User: A phenylalanine sits beside a leucine on a loop of my target, a bacterial GAF domain-containing protein. I have a 76-residue helical minibinder for the site around them.

Target sequence: MYPSTSKEPEILYPYIEQEMKKLLAEETDWIANAANAASTLGFLLHDLNWAGFYLLKDEELVLGPFWGKPAVTRIALGKGVCGDAASARKTIVVEDVHQYPGHIACDLFSNSEIVIPLIKDDRLIGVLDIDSPEIGRFKEVDQLALEKIAALIVDFVNFPL

Starting binder: DDDDADDDDDTYVGQQLRDYKAHTRRKVREILASGGPDAEAEAAALRARARRAYAVFRDNYRNNPEVRALLDRLAR

Predicted complex (target, then binder):
């Protein structure tokens, strides 16, 4: 019944979008907003063990605000799912990370992953990376909704360039 | 013999490896206890999956020899 506890994507994702807009619109500092964005995803989405940002700095991805266990701090472009998504400028959905060549494991318990490039004005800012301990956690409906949420985050958060 | 009291493994990275190994052992026991016709093959596949996860996790620390040495000791 309550949107915040629903497992139905068509109820949960619109709720997250609305709460994200309210939360991010009140703050202008990018660290604070990115931290709250990651926390919101980690707290409201089901079956996640990591959600967070890597920001492009000097041709590599550097760990930004996140929810979850400590993570790898730097990822070269074209390395791992995050590096591949950044280089391709396209979302990559990984059904099983153990079948993904070059996967970089921040958490031993991660089994699936979605990485969404953050692009503003045709410039790659970084990626939004989300992990789950479940194999196949991220379906087409999740990809479409999370891409919309990533675009919302890019609009509200003043990521450094 | 209580592995919970081994203080030389009391680091975050070591604890993550220990927790993962315990999880894997528990899952293997459950598969073998099920008695299904594929239980041995499923248990072997799960062990192989765990080895792959460890190798990737260890490689994350390729630039930190002390952490890699710790992980190698704990993997024995």
């Amino acid at each position: 019944m309550y949107p915040s506890t629903s497992k139905e994507p068509e109820i949960l994702y619109p709720y997250i979008e609305q709460e994200m807009k309210k939360l991010l619109a009140e703050e202008t500092d990018w660290i604070a907003n990115a931290a709250n964005a990651a926390s919101t995803l980690g707290f409201l989405l089901h079956d996640l063990n990591w959600a967070g940002f890597y920001l492009l700095k000097d041709e590599e991805l550097v760990l930004g605000p996140f929810w979850g266990k400590p993570a790898v701090t730097r990822i070269a472009l074209g390395k791992g799912v995050c590096g591949d998504a950044a280089s391709a400028r396209k979302t990559i959905v990984v059904e099983d990370v153990h079948q993904y060549p070059g996967h970089i494991a921040c958490d031993l318990f991660s089994n699936s992953e979605i990485v969404i490039p953050l692009i503003k004005d045709d410039r790659l800012i970084g990626v939004l990376d989300i992990d789950s301990p479940e194999i196949g956690r991220f379906k087409e409906v999740d990809q479409l909704a999370l891409e919309k949420i990533a675009a919302l985050i890019v609009d509200f958060v003043n990521f450094p360039l | 013999d209580d592995d919970d009291a081994d203080d030389d493994d009391d680091t975050y990275v070591g604890q993550q490896l220990r927790d993962y190994k315990a999880h894997t052992r528990r899952k293997v026991r459950e598969i073998l206890a099920s008695g299904g016709p594929d239980a041995e093959a499923e248990a072997a596949a799960l062990r192989a999956r765990a080895r792959r996860a460890y190798a990737v996790f260890r490689d994350n620390y390729r630039n930190n020899p002390e952490v890699r040495a710790l992980l190698d000791r704990l993997a024995r």

How do the two meet?

Model: Binder helix 1 lies against that pair, the target's Phe109 and Leu108, and also reaches Lys69 and Pro70. Helix 2 runs from the target's Asp96 and His98 to Ile104 and Ala105. Every structure here is computed, as is every effect on binding; nothing is measured. Each trial is compared with the current lead, which at first is the starting binder.

User: The binder's Arg49, on helix 2, forms a salt bridge with the target's Asp96, hydrogen-bonds to His98 and Asn111, and rests against His98. Is binding better after R49K, or not?

Model: Not better; it is predicted to be worse. No reliable pose emerges, so the new contacts are unknown. Lysine keeps the charge, which suggests that this design also draws on arginine's reach and its several hydrogen-bond donors.

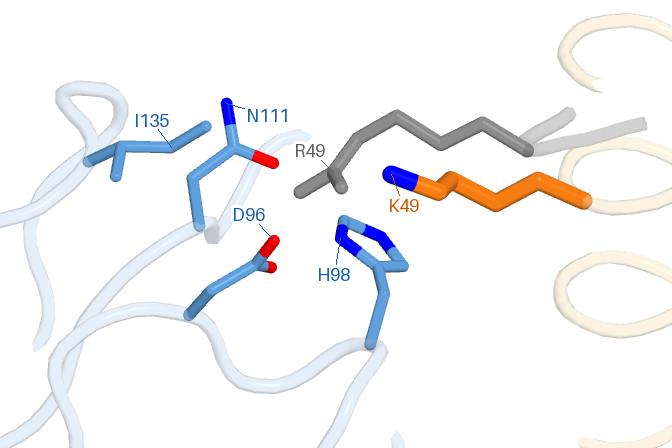
R49K, with the old side chain in gray, the new one in orange, and the target's Asp96, His98, Asn111 and Ile135 in blue. These views use one predicted model apiece and draw its polar contacts as dashes; the description keeps to bonds found in a majority of the models.

User: Does R49G, at that same arginine, make this a weaker binder?

Model: Yes, a far weaker one in the prediction, with no dependable placement on the target. Glycine removes the side chain that makes those polar contacts, and its flexibility may also loosen the helix.

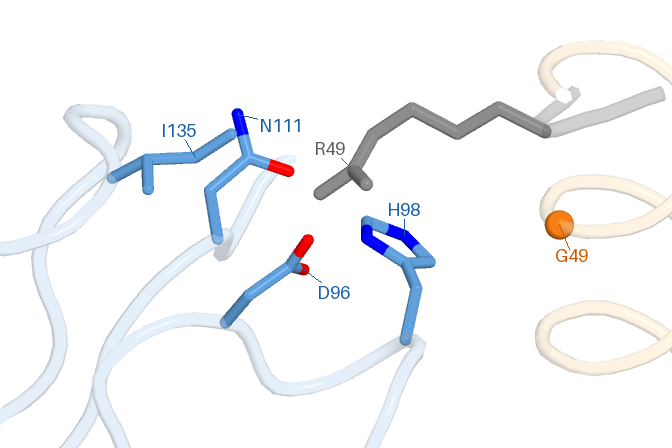
R49G beside the target's Asp96, His98 and Asn111.

User: Could you say whether R49H is a favorable change there?

Model: No, it is computed to be unfavorable, and the pose is again uncertain. Histidine is shorter and mostly uncharged, so it probably cannot replace the network arginine makes in the starting design. Arg49 stays.

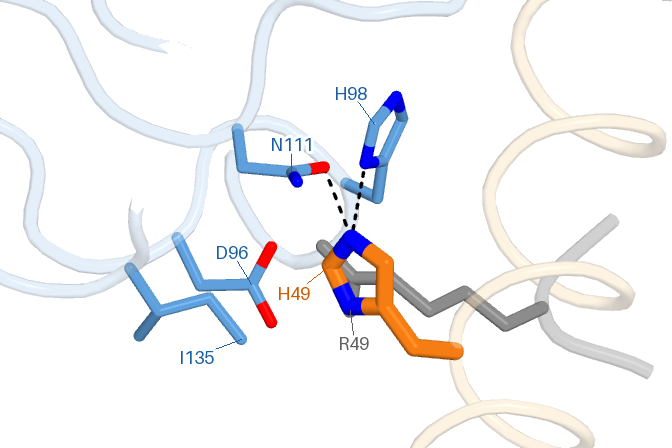
R49H near the target's Asp96, His98 and Asn111.

User: I only have budget for variants that improve binding. The binder's Tyr20, on helix 1, lies against the target's Leu108 and Phe109. Does Y20V qualify?

Model: It doesn't; predicted binding drops sharply. The complex cannot be modelled with confidence. Valine is hydrophobic, but probably too short to cover those two side chains as a ring does.

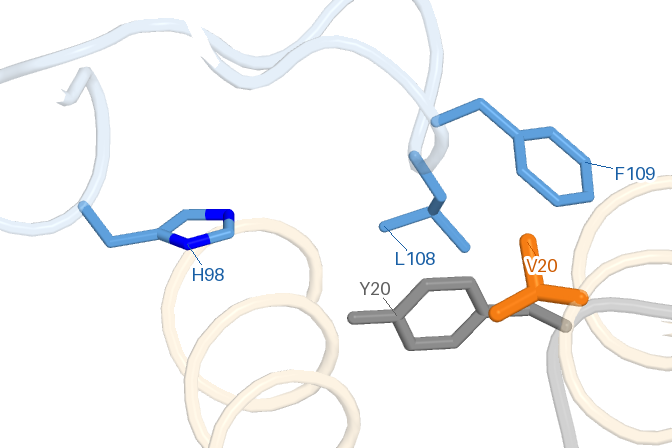
Y20V with the target's His98, Leu108 and Phe109.

User: The binder's Asn60, on helix 2, touches the target's Val72, Ile104 and Ala105 and hydrogen-bonds to the Ala105 backbone. Is binding better after N60D?

Model: No, it is predicted to be worse. Asp60 keeps the Ile104 contact and a hydrogen bond to the Ala105 backbone, but loses the packing against Val72 and Ala105. A charged group is likely harder to bury against this loop than a neutral amide.

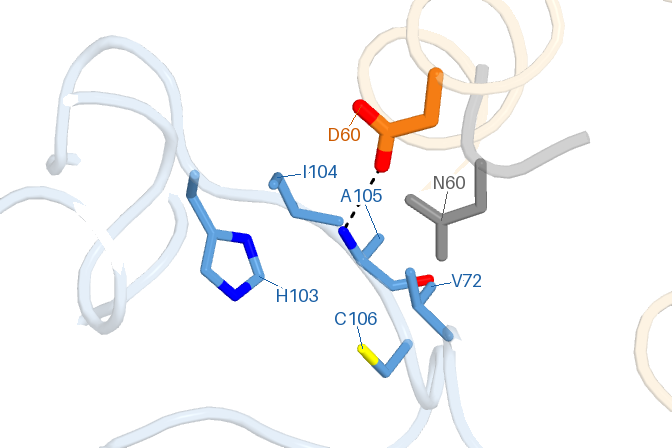
N60D among the target's Val72, His103, Ile104, Ala105 and Cys106.

User: The binder's Arg52, also on helix 2, only grazes the target's His98. Does R52E weaken the binder?

Model: Yes, it is expected to bind more weakly, and it gives no trustworthy pose. So slight a contact hardly explains that. Repulsion between the new negative charge and the target's Asp96 is one possibility.

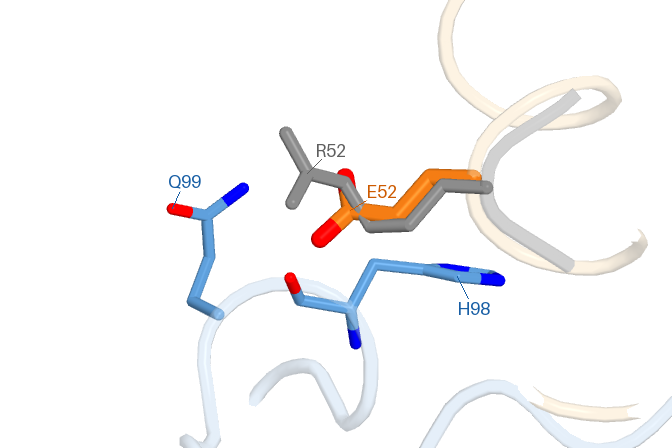
R52E next to the target's His98 and Gln99.

User: On helix 1, the binder's His23 leans on the target's Phe109. Is H23L favorable?

Model: No, the prediction is unfavorable. The binder's position is too uncertain to read contacts from, but Phe109 may prefer a flat ring here to a branched aliphatic chain.

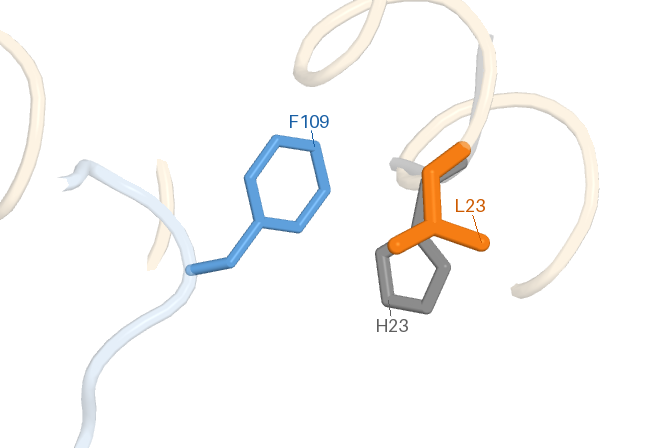
H23L facing the target's Phe109.

User: Back at the binder's Tyr20, which covers the target's Leu108 and Phe109, does Y20F earn a place in my budget?

Model: It doesn't; predicted binding is about flat, so tyrosine stays. Phe20 touches the same pair, while the binder's Asn60 loses its packing against the target's Ala105. The ring appears to matter more than the hydroxyl.

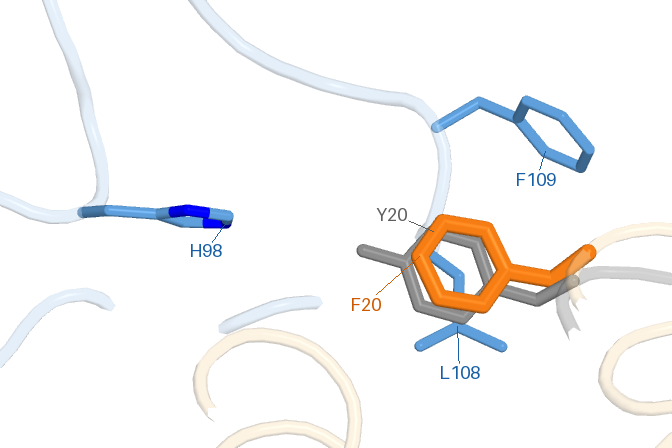
Y20F alongside the target's His98, Leu108 and Phe109.

User: And with H23I, replacing the binder histidine that meets the target's Phe109, is binding better or not?

Model: Not better; it is modelled as worse, without a settled pose. Leucine and isoleucine both fall short, which suggests that hydrophobicity alone cannot replace histidine's shape or polarity.

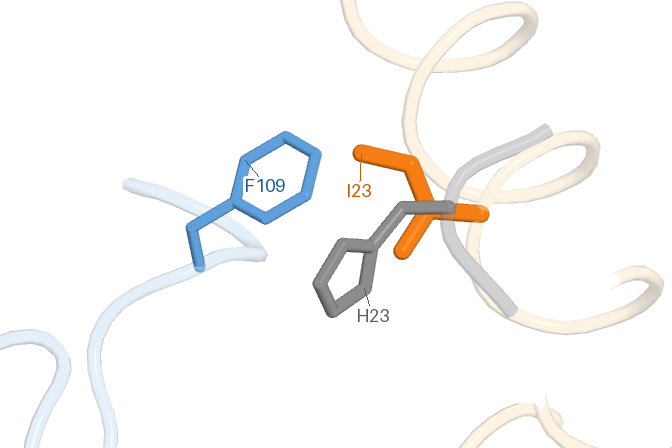
H23I opposite the target's Phe109.

User: The binder's Tyr54, on helix 2, just brushes the target's Leu108. Does Y54R make a weaker binder?

Model: Not weaker; it is predicted to be stronger, in fact, and becomes the current lead. Arg54 also only brushes Leu108, but contacts shift elsewhere. The binder's Gln16 and Asn60 gain hydrogen bonds to the target's backbone at Leu108 and His103 respectively, and its Asp19 meets Phe109. Its Tyr12 leaves the target's Pro70, and its Arg49 stops resting on His98. The benefit may come from this reseating, since the contact at the edited position doesn't explain it.

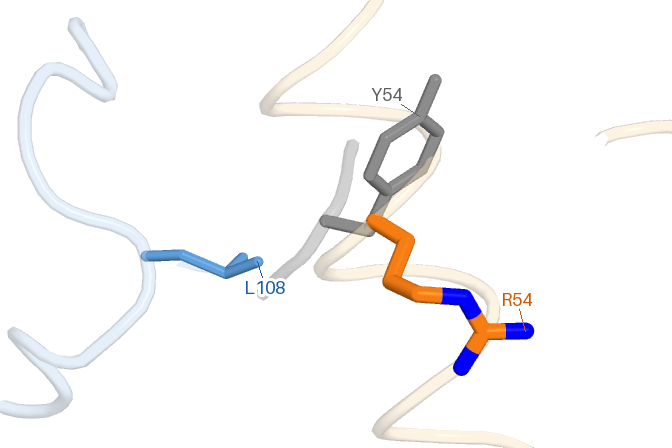
Y54R near the target's Leu108, with the old binder laid onto the new pose.

User: In this lead, the binder's Leu70, on helix 3, nestles against the target's Pro70, Ala71, Val72 and Cys106. Is L70Y a favorable edit?

Model: No, it is computed to be unfavorable. Tyrosine keeps those contacts and adds a hydrogen bond to the Pro70 backbone. However, the binder loses the hydrogen bonds from its Gln16 to Leu108 and from its Arg49 to Asn111, and its Glu66 comes away from Val72. The larger ring may fit only by displacing other parts of the interface.

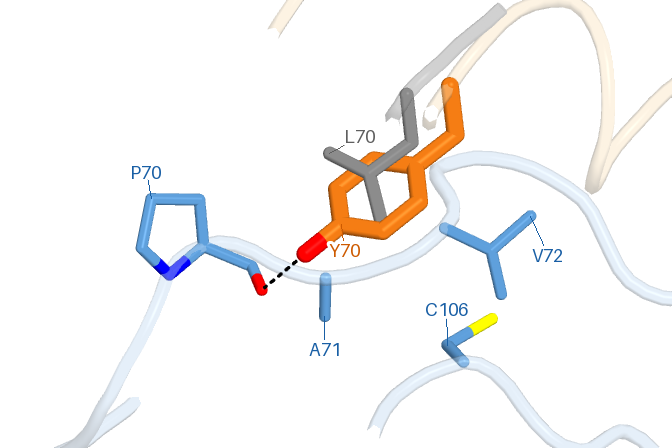
L70Y against the target's Pro70, Ala71, Val72 and Cys106.

User: Does L70E, in that same patch, qualify as an improvement?

Model: It doesn't; predicted binding falls a long way. Glu70 keeps the target's Ala71 and Val72 but loses Pro70 and Cys106, and the same contacts from the binder's Gln16 and Glu66 disappear. This largely nonpolar patch probably offers a carboxylate little in exchange for the water it sheds.

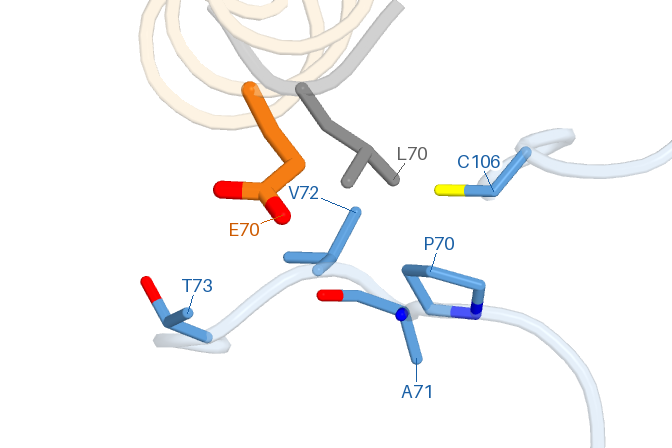
L70E with the target's Pro70, Ala71, Val72, Thr73 and Cys106.

User: Nearby on helix 3, the binder's Val67 touches the target's Cys106. Is binding better after V67W?

Model: No, it is predicted to be far worse. Tryptophan reaches the target's Pro70, Ala71 and Val72 as well as Cys106. Yet the binder's Gln16 and Asn60 lose their hydrogen bonds to the Leu108 and His103 backbone, and its Glu66 leaves Val72. The bulky ring likely wedges the surfaces apart, even as it touches more of the target.

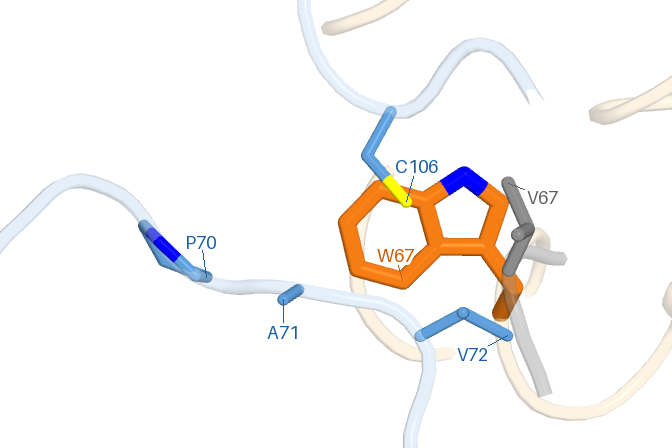
V67W by the target's Pro70, Ala71, Val72 and Cys106, with the old binder superimposed on the new pose.

User: The binder's Asn60 now hydrogen-bonds to the target's backbone at His103 and Ala105, and sits against Ile104 and Ala105. Does N60L weaken binding?

Model: Yes, greatly, according to the prediction. Leucine keeps the packing, but its side chain cannot make those hydrogen bonds. The binder also loses the bond from its Gln16 to Leu108 and the contact from its Asp19 to Phe109. Taken with N60D, this suggests the loop wants a partner that is polar but neutral.

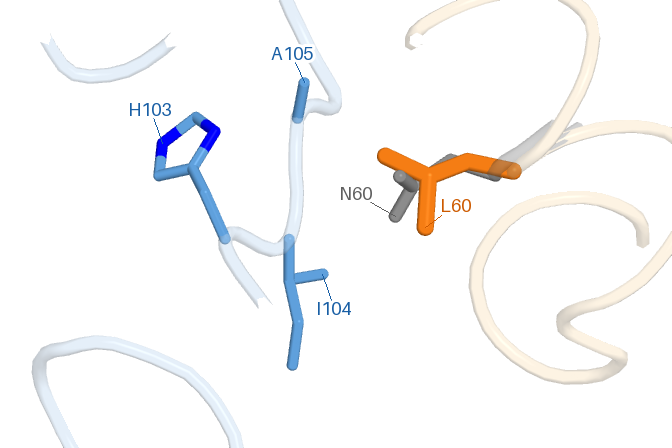
N60L beside the target's His103, Ile104 and Ala105.

User: The binder's Phe57, on helix 2, contacts the target's Ala105, Cys106 and Leu108. Would you call F57Y favorable?

Model: Yes, it is predicted to be favorable, making Y54R+F57Y the current lead. Tyr57 keeps only the Leu108 contact, and the binder's Gln16 loses its hydrogen bond to that residue's backbone. The contacts don't account for the gain.

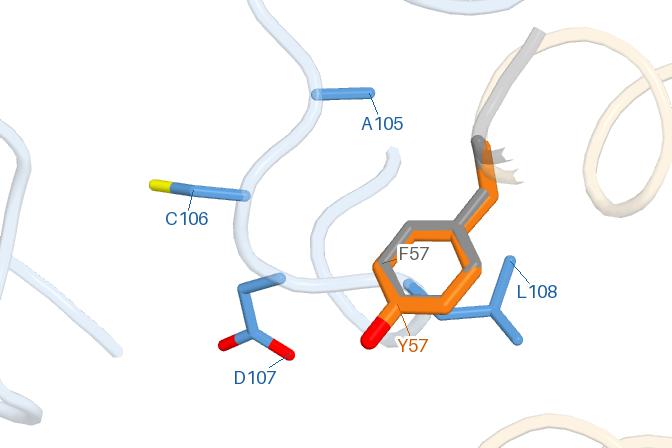
F57Y among the target's Ala105, Cys106, Asp107 and Leu108.

User: The binder's Tyr20 still lies on the target's Leu108 and Phe109. If I can pay only for better binding, does Y20H qualify?

Model: It qualifies; predicted binding goes up, and the current lead becomes Y20H+Y54R+F57Y. His20 touches the same pair, while the binder's Arg49 loses its salt bridge to the target's Asp96. A flat ring probably preserves the fit, though the contacts leave open why this one beats tyrosine.

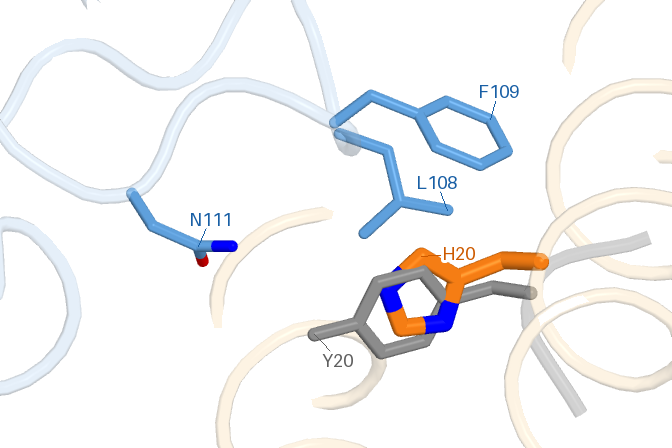
Y20H with the target's Leu108, Phe109 and Asn111.

User: The binder's Arg49 now only skims the target's Asp96 and Ile135. In this setting, is binding better after R49H, or not?

Model: Not better; it is computed to be about unchanged, so arginine stays. His49 hydrogen-bonds to Asp96 and rests against Ile135. The same edit hurts the starting design, probably because arginine has a polar network to lose there and very little here.

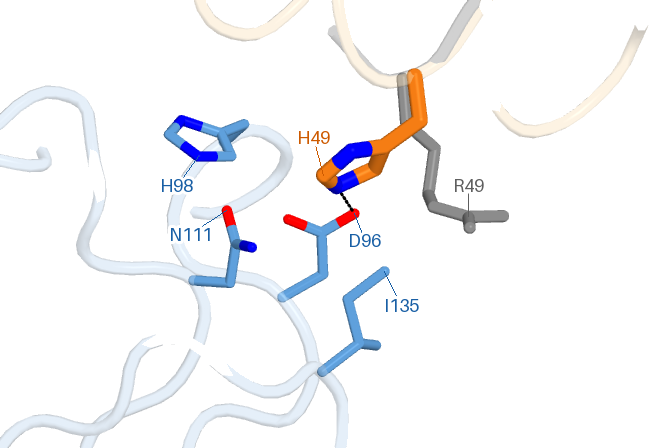
R49H amid the target's Asp96, His98, Asn111 and Ile135.

User: The binder's Val67 now makes only glancing contact with the target's Val72, Ile104 and Ala105. Is V67F favorable?

Model: No, it is predicted to be strongly unfavorable. Phe67 presses on the target's Ala105 and Cys106, while the binder's Asn60 loses its packing against Ile104 and Ala105 and its hydrogen bond to Ala105. As with tryptophan, a large ring here seems to disturb the asparagine's hold on the loop.

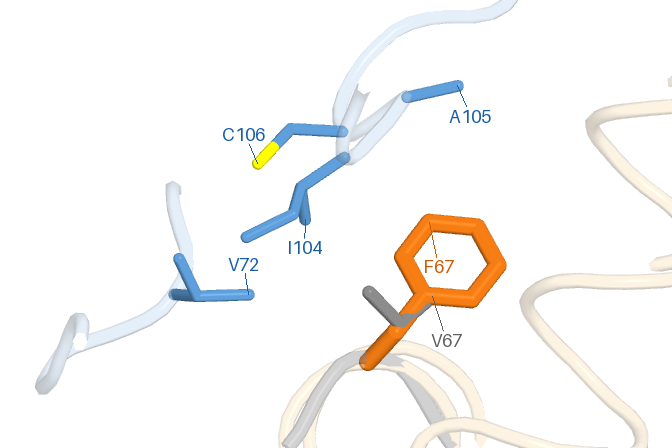
V67F near the target's Val72, Ile104, Ala105 and Cys106.

User: The binder's His20 rests on the target's Leu108 and Phe109. Does H20R make the budget?

Model: It doesn't; modelled binding goes down steeply. Arg20 keeps both contacts and adds a hydrogen bond to the Leu108 backbone, and the binder's Tyr57 gains contact with the target's Ala105, so the contacts don't explain the drop. A flexible, charged chain may suit this hydrophobic pair less well than a ring.

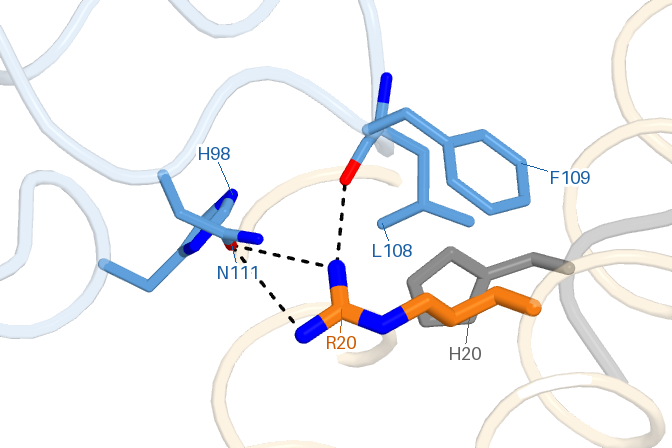
H20R alongside the target's His98, Leu108, Phe109 and Asn111.

User: Which design comes out best overall?

Model: Y20H+Y54R+F57Y, which is predicted to bind far better than the starting design and has a confidently modelled interface.

Final binder: DDDDADDDDDTYVGQQLRDHKAHTRRKVREILASGGPDAEAEAAALRARARRARAVYRDNYRNNPEVRALLDRLAR

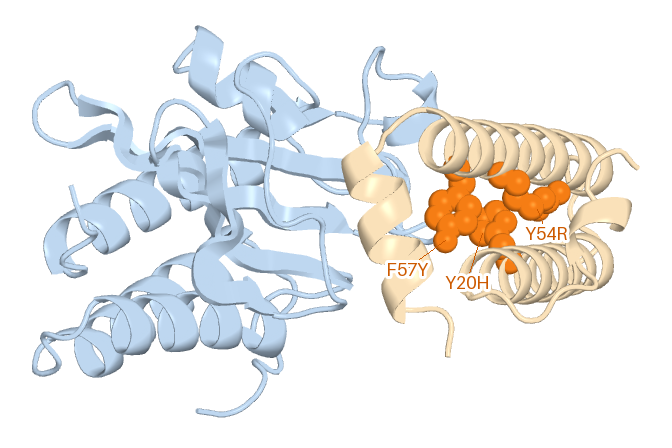
The whole final complex, with the target in pale blue, the binder in pale orange, and the side chains changed by Y20H+Y54R+F57Y as orange spheres.

User: So what does this target want from a binder?

Model: Around the target's Leu108 and Phe109, the predictions favor flat rings: the binder's His20, His23 and Tyr57, supported by Asp19 and Arg54. At binder position 20, histidine does best, tyrosine and phenylalanine are about equal, and valine and arginine fare far worse. At position 23, histidine is preferred to leucine or isoleucine.

Along the target's His103 to Ala105, they favor the neutral amide of the binder's Asn60, which hydrogen-bonds to the backbone. Against the target's Pro70, Ala71, Val72 and Cys106, they favor a medium-sized hydrophobic side chain, the binder's Leu70, flanked by Glu66 and Leu74, with a small valine at 67. The binder's Arg52, Ala53 and Val56 cover the target's His98 and Gln99, while its Arg49 seems to matter mainly when the pose lets it make its polar contacts.

The predictions argue against large rings at binder positions 67 and 70, negative charge at 52, 60 and 70, and a nonpolar replacement for Asn60. They also caution against judging an edit by the contacts it adds, since a local gain can come with losses across the interface.